The target, a plasmid stabilization protein: MKRRHVVLSPEALADLRWIYDTIASAAGNATAMRYIERIEAHCRGLDHASERGTRRDDLRPGLRVIGFERRVTVTFTVESDQVVIFRVFYGGANWEDEL

The starting design, an 86-residue minibinder: MERKRMSLKEFLEYLKSLGIEIDESVLTDPAYRTVPGIVRIKAGDKTYKLLIIPSPTDPNIVTVYVYEELPGGDYELLEIVDVELQ

The predicted pose of the binder on its target:
Amino acid sequence: MKRRHVVLSPEALADLRWIYDTIASAAGNATAMRYIERIEAHCRGLDHASERGTRRDDLRPGLRVIGFERRVTVTFTVESDQVVIFRVFYGGANWEDEL
Amino acid sequence: MERKRMSLKEFLEYLKSLGIEIDESVLTDPAYRTVPGIVRIKAGDKTYKLLIIPSPTDPNIVTVYVYEELPGGDYELLEIVDVELQ
């Protein structure tokens, strides 16, 4: 099975920081850490079998979307040697308006 | 918690004060400019985790969240540090 580098866009990195801050504010730093750990592991796991999720070419050419733990949506594109995580959304609603 | 700013050297000295010695390549790896990292470190009877998130705007900065792992799978946040890599 082909392995790809997983990279995060600058926007996705900012999303992770926002998600950390949001969860830490609501539920504390330990809860935020555990949640970011799981998000990071999920993103890293796209390094193989990368062509997963739902195609959303209507939003952006080549875009794929996959849900994680009901509240997180990961958007990404798959290239020959890498997966680019475009955005990571938290909260479950209306994320398409942020693309 | 207030975020601190440190040079790489200062940050490694901070880690050493916790009993943590790591190769600086753990922080300077080019992957950490585009990919978050999580590093788990045992130092004596304590276990630490570093959550490393690259700056979205400055490739010479990574933000490191320094945690002590506690009994029962809990964590204590010790510091949040913007580390200048160069």

The site comprised a target strand (V6 to L8) and a helical surface running from P10 to Y20 and from N29 to E40. On that surface, nonpolar L13, M33 and I36 lay among charged R17, R34 and E37. All structures and binding effects described here were predicted by computation, and none was measured. Each step made one mutation in the best binder so far, called the template, and was judged against it.

The first step was Y67→R, in binder strand 4, where the tyrosine hydrogen-bonded to target Y20 and packed against Y20, N29 and M33. With this mutation, affinity was predicted to decrease sharply. No reliable binding pose emerged, perhaps because a flexible, charged side chain could not replace a ring on this patch.

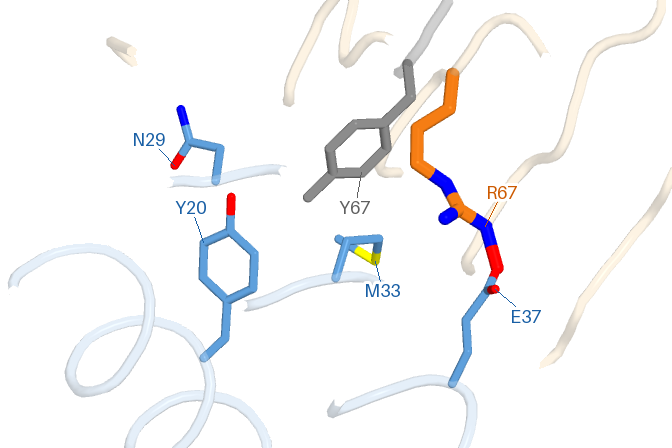
Binder Y67→R with target Y20, N29, M33 and E37, showing the old side chain in gray, the new one in orange and target residues in blue. Each close-up shows one of several predicted models, with close polar atoms joined by dashes; a bond that most other predictions lack is treated as absent in the text.

Y67→M replaced the same ring, which lay against target Y20, N29 and M33. When the binder carried it, predicted affinity fell steeply. The complex again could not be modelled with confidence, suggesting that hydrophobicity alone was insufficient here.

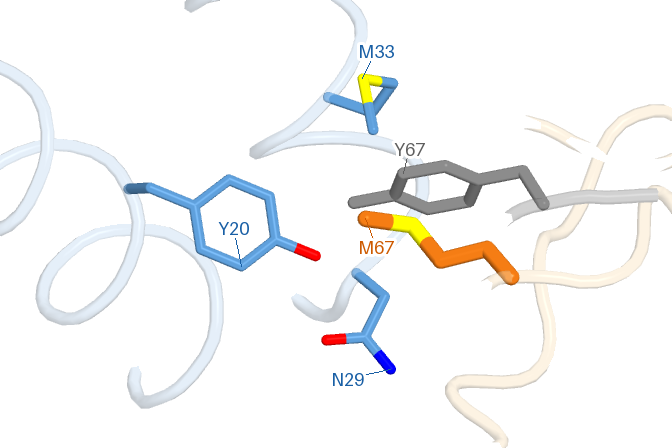
Y67→M beside target Y20, N29 and M33.

R3→E reversed the charge of a binder loop residue close to the like-charged target R17. Introducing it left predicted affinity about the same, and the template was kept. E3 formed a salt bridge with target R17, whose benefit may have been offset by the cost of desolvating the charges.

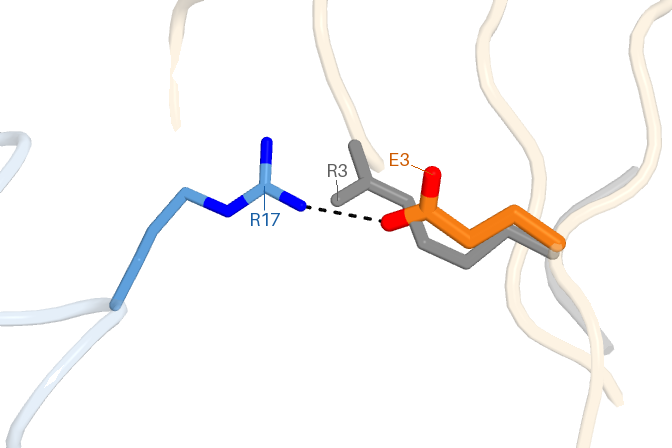
R3→E near target R17.

Y65→L changed a tyrosine in binder strand 4 that rested on target Y20. It was predicted to be highly detrimental to binding. The binder's placement became uncertain, possibly because leucine lacked the broad face needed against the target ring.

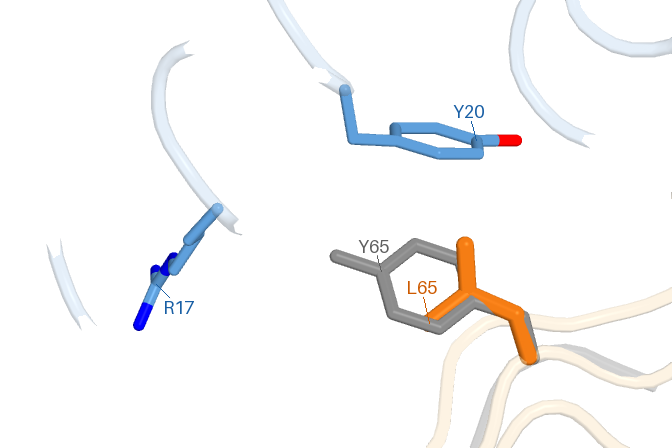
Y65→L overlaid on the template's pose, with target R17 and Y20.

Y75→R altered binder strand 5, where the tyrosine covered target A30, M33 and R34 and hydrogen-bonded to E37. In this case, affinity was expected to decrease. R75 formed a salt bridge with target E37, which apparently did not make up for losing the ring's packing.

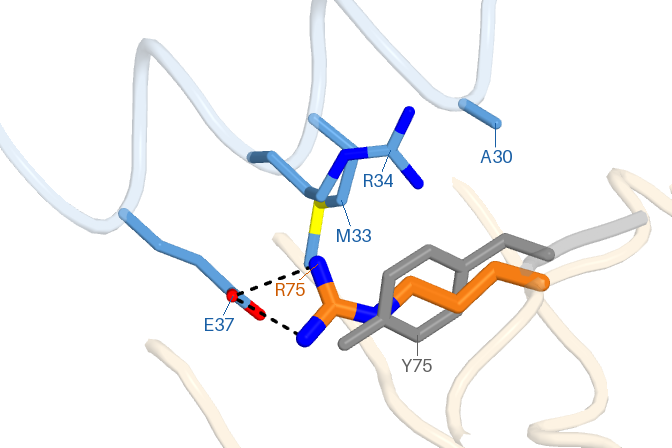
Y75→R with target A30, M33, R34 and E37.

P36→Q replaced a binder loop proline lying against target L8 and L13. With glutamine in place, computed affinity fell. Q36 made no persistent contact, and its polar amide was probably a poor partner for these leucines.

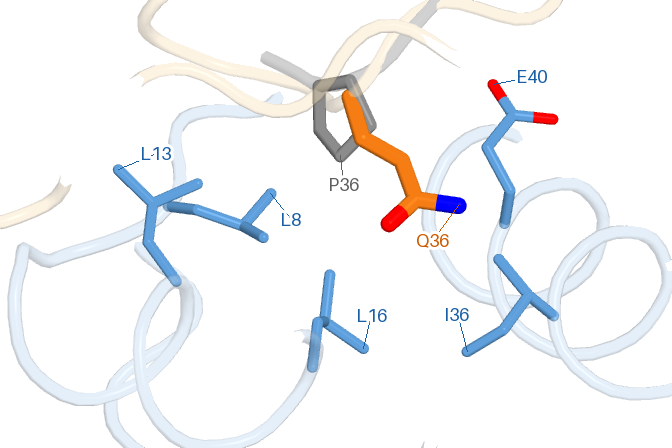
P36→Q among target L8, L13, L16, I36 and E40.

Y75→L exchanged the tyrosine spanning target A30, M33, R34 and E37 for an aliphatic residue. Introducing it greatly lowered predicted affinity. L75 touched target N29, A30 and M33 but offered no hydrogen bond to E37. Binder G73 and D74 also lost their bonds to target R34, and binder L51 left target I36, so the damage appeared to spread.

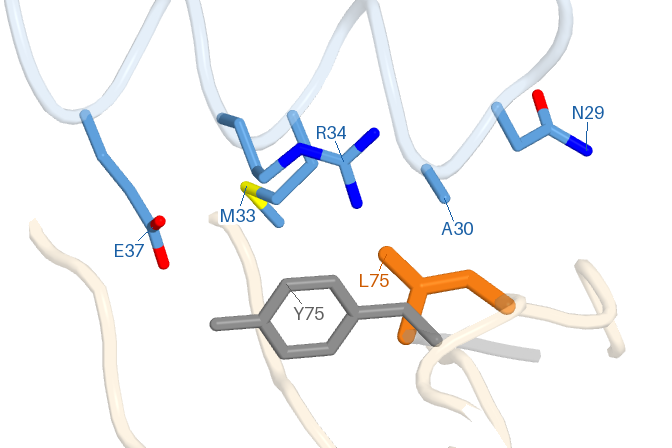
Y75→L with target N29, A30, M33, R34 and E37.

Y65→V shortened the side chain resting on target Y20. The mutation was predicted to be severely detrimental to binding. No dependable pose was found. Valine generally suits strands, but like leucine it probably lacked the reach and flat surface of tyrosine.

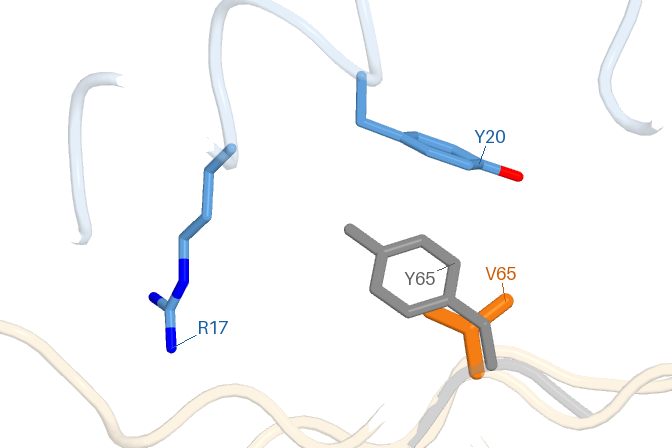
Y65→V beside target R17 and Y20.

D74→Q neutralized an aspartate in binder strand 5 that formed a salt bridge with target R34. With this change, affinity was expected to decrease markedly. The binding mode was left unresolved, consistent with the charge pair helping to position this end of the binder.

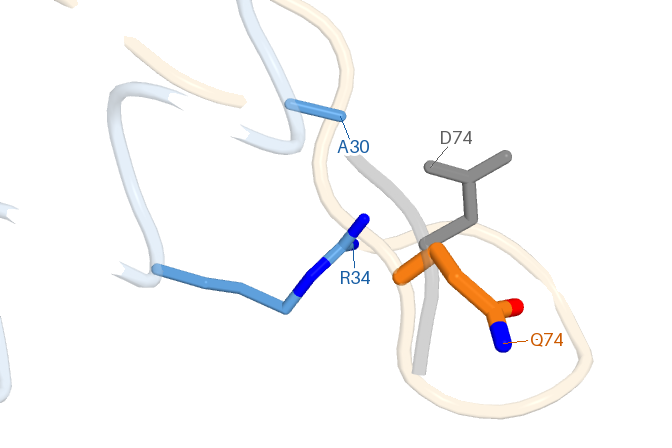
D74→Q overlaid on the template's pose, with target A30 and R34.

G73→N added a side chain to the neighbouring binder residue, whose backbone hydrogen-bonded to target R34. When the binder carried it, predicted affinity held roughly steady, and the mutation was not retained. N73 kept the backbone bond and also leaned on target R34, a contact that seemed to add little.

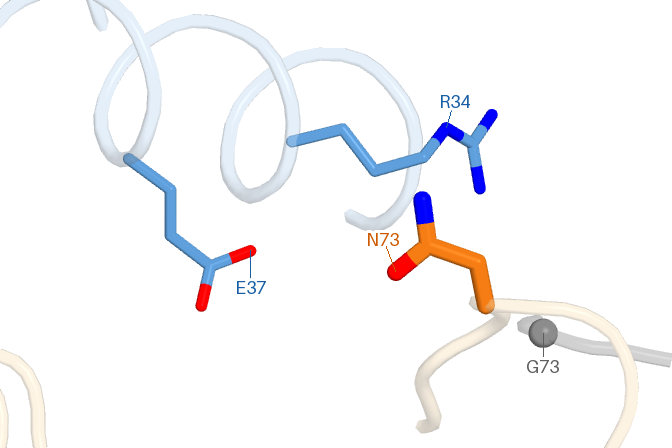
G73→N near target R34 and E37.

P71→D changed a residue in binder strand 4 that had no lasting contact with the target. Introducing it kept modelled affinity near that of the template, which stayed in place. D71 likewise made no stable contact, which probably explained the tolerance.

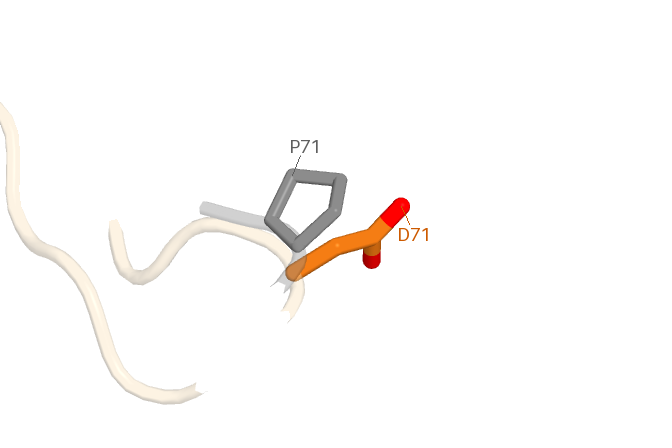
P71→D, with no target residue close enough to be drawn.

P56→L replaced a binder loop proline seated on target P10 and A14. It was predicted to be strongly detrimental to binding. The variant could not be placed reliably. Proline may have held the loop in shape, or leucine may have been too bulky.

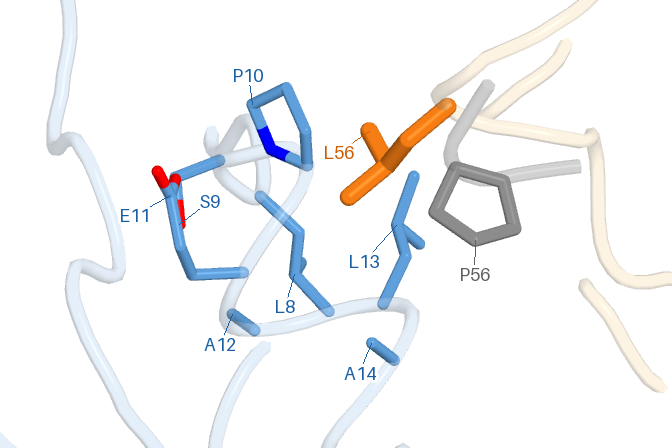
P56→L overlaid on the template's pose, with target residues L8 to A14.

P54→M changed a proline in binder strand 3 that touched target L13. With methionine there, affinity was predicted to decrease. M54 found no consistent partner, and binder P56 lost contact with target P10, suggesting that the adjoining loop had shifted.

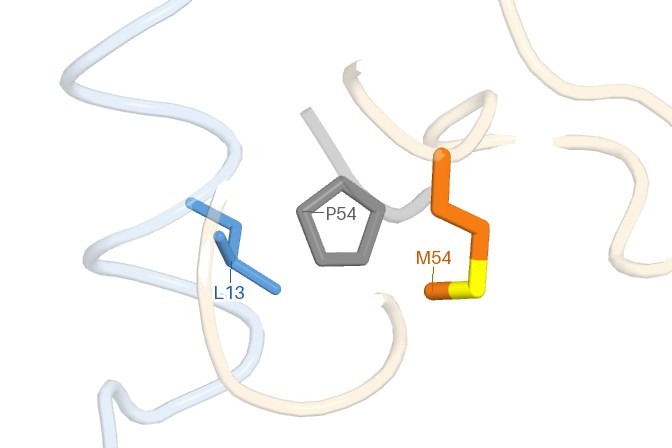
P54→M beside target L13.

R3→W put an aromatic residue in place of the arginine near target R17. In the binder carrying it, computed affinity fell. W3 lay against target R17, while binder Y67 lost its packing on target N29. That loss may have contributed, but the contacts gave no clear explanation.

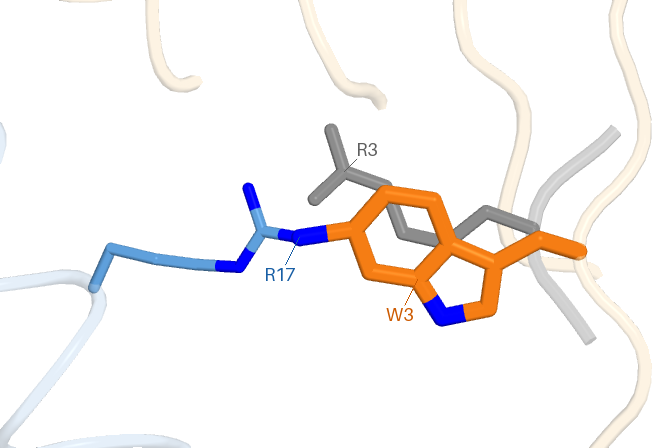
R3→W near target R17.

V35→T exchanged a methyl for a hydroxyl in a binder loop residue that packed against target V7. Introducing it raised predicted affinity, and the variant became the template. T35 only grazed target V6, V7 and L8, but binder P36 now reached target L16 and E40, and binder Y67 hydrogen-bonded to the backbone of target N29. The benefit may have come from a subtle reseating of the binder. The L16 contact alone was an unlikely cause, since it had also appeared in neutral and unfavorable variants.

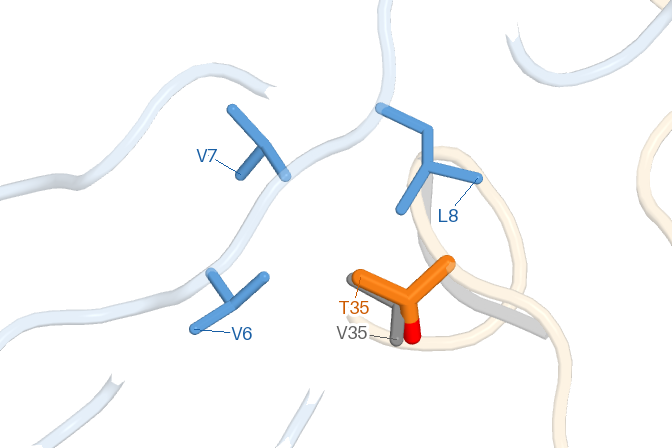
V35→T alongside target V6, V7 and L8.

K49→Y, made on the new template, replaced a lysine in binder strand 3 that lay on target M33 and formed a salt bridge with E37. It was predicted to be very detrimental to binding. No trustworthy pose remained, plausibly because the charge pair was lost and the ring crowded its neighbours.

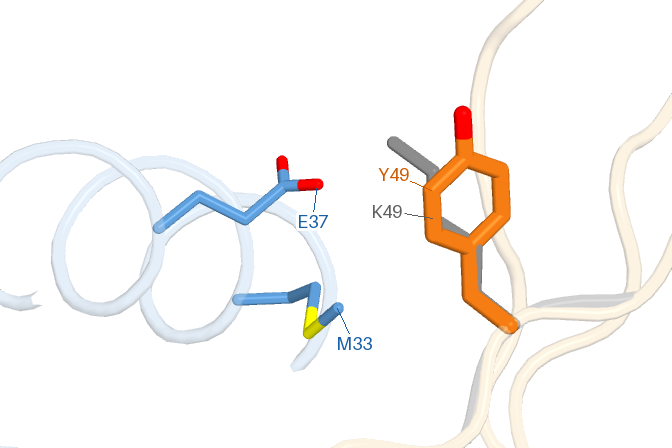
K49→Y overlaid on the template's pose, with target M33 and E37.

Y75→Q substituted an amide for the ring that covered target A30, M33 and R34 and bonded to E37. With this mutation, affinity was expected to decrease. Q75 touched only target M33, and binder D74 lost its salt bridge to target R34. Like arginine and leucine, glutamine seemed unable to combine broad packing with a polar bond to target E37.

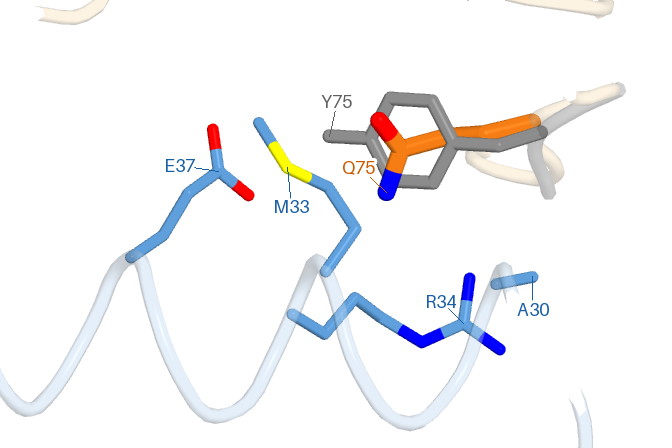
Y75→Q with target A30, M33, R34 and E37.

Y67→F removed the hydroxyl from a tyrosine that hydrogen-bonded to target Y20 and the N29 backbone while packing against Y20, N29 and M33. When the binder carried it, predicted affinity rose, and this variant became the template. F67 kept the packing without the hydrogen bonds. Binder Y75 gained packing on target E37, while binder L51 lost touch with target Y20. Together with the arginine and methionine results, this suggested that the ring was what mattered, and that the hydroxyl did not repay the cost of its burial.

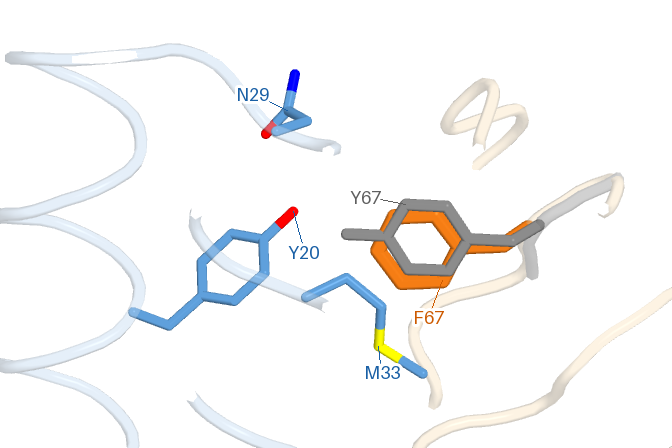
Y67→F beside target Y20, N29 and M33.

P36→F enlarged the binder loop residue that now contacted target L8, L16 and E40. Introducing it left predicted affinity essentially unchanged, and it was not carried forward. F36 kept those partners and also reached target I39 and C43. The added nonpolar contact, which glutamine had not supplied, may have been balanced by the loss of proline's rigidity.

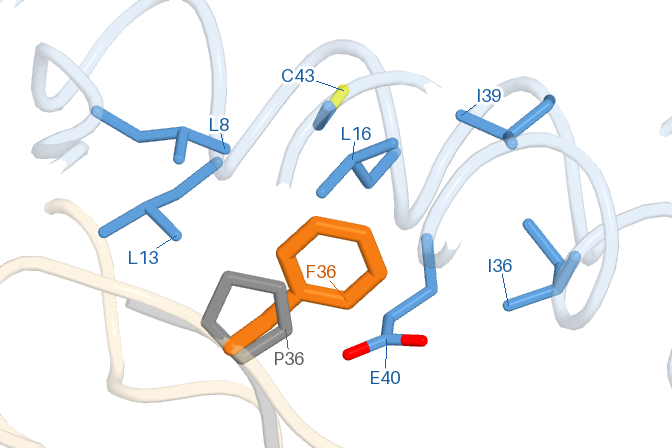
P36→F among target L8, L13, L16, I36, I39, E40 and C43.

The best design overall carried V35→T and Y67→F. Its interface was modelled with confidence, and it was predicted to bind far better than the starting design.

Its sequence: MERKRMSLKEFLEYLKSLGIEIDESVLTDPAYRTTPGIVRIKAGDKTYKLLIIPSPTDPNIVTVYVFEELPGGDYELLEIVDVELQ

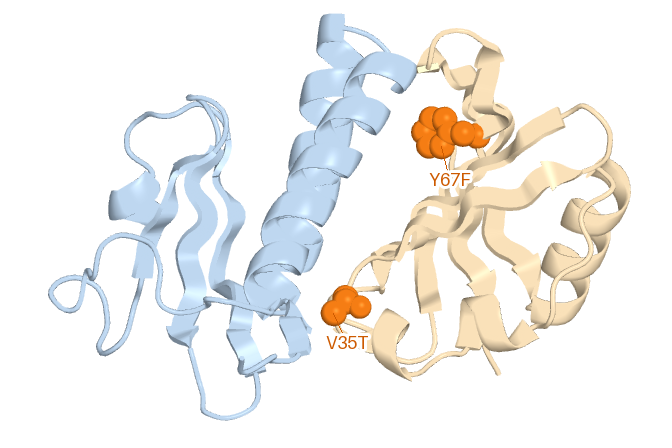
The final complex, with the target in pale blue, the binder in pale orange and the side chains changed by V35→T and Y67→F as orange spheres.

The predictions favored a binder that laid aromatic rings across the target's helical surface: Y65 against target Y20, F67 against target Y20, N29 and M33, and Y75 over target A30, M33 and R34 with its hydroxyl available to E37. They also favored complementary charges beside these rings, with binder K49 facing target E37 and binder D74 facing target R34. Prolines were preferred at binder positions 54 and 56, against target L13, P10 and A14. Near the target strand, where binder T34 made a backbone hydrogen bond with target L8, threonine was favored over valine at binder position 35, and position 36 accepted proline or phenylalanine better than polar glutamine.

The changes to avoid, by these predictions, were non-aromatic residues at binder positions 65, 67 and 75, loss of the charges at 49 and 74, longer aliphatic side chains at 54 and 56, and tryptophan at 3. Extra contacts from binder E3, N73 or F36 brought no clear predicted gain.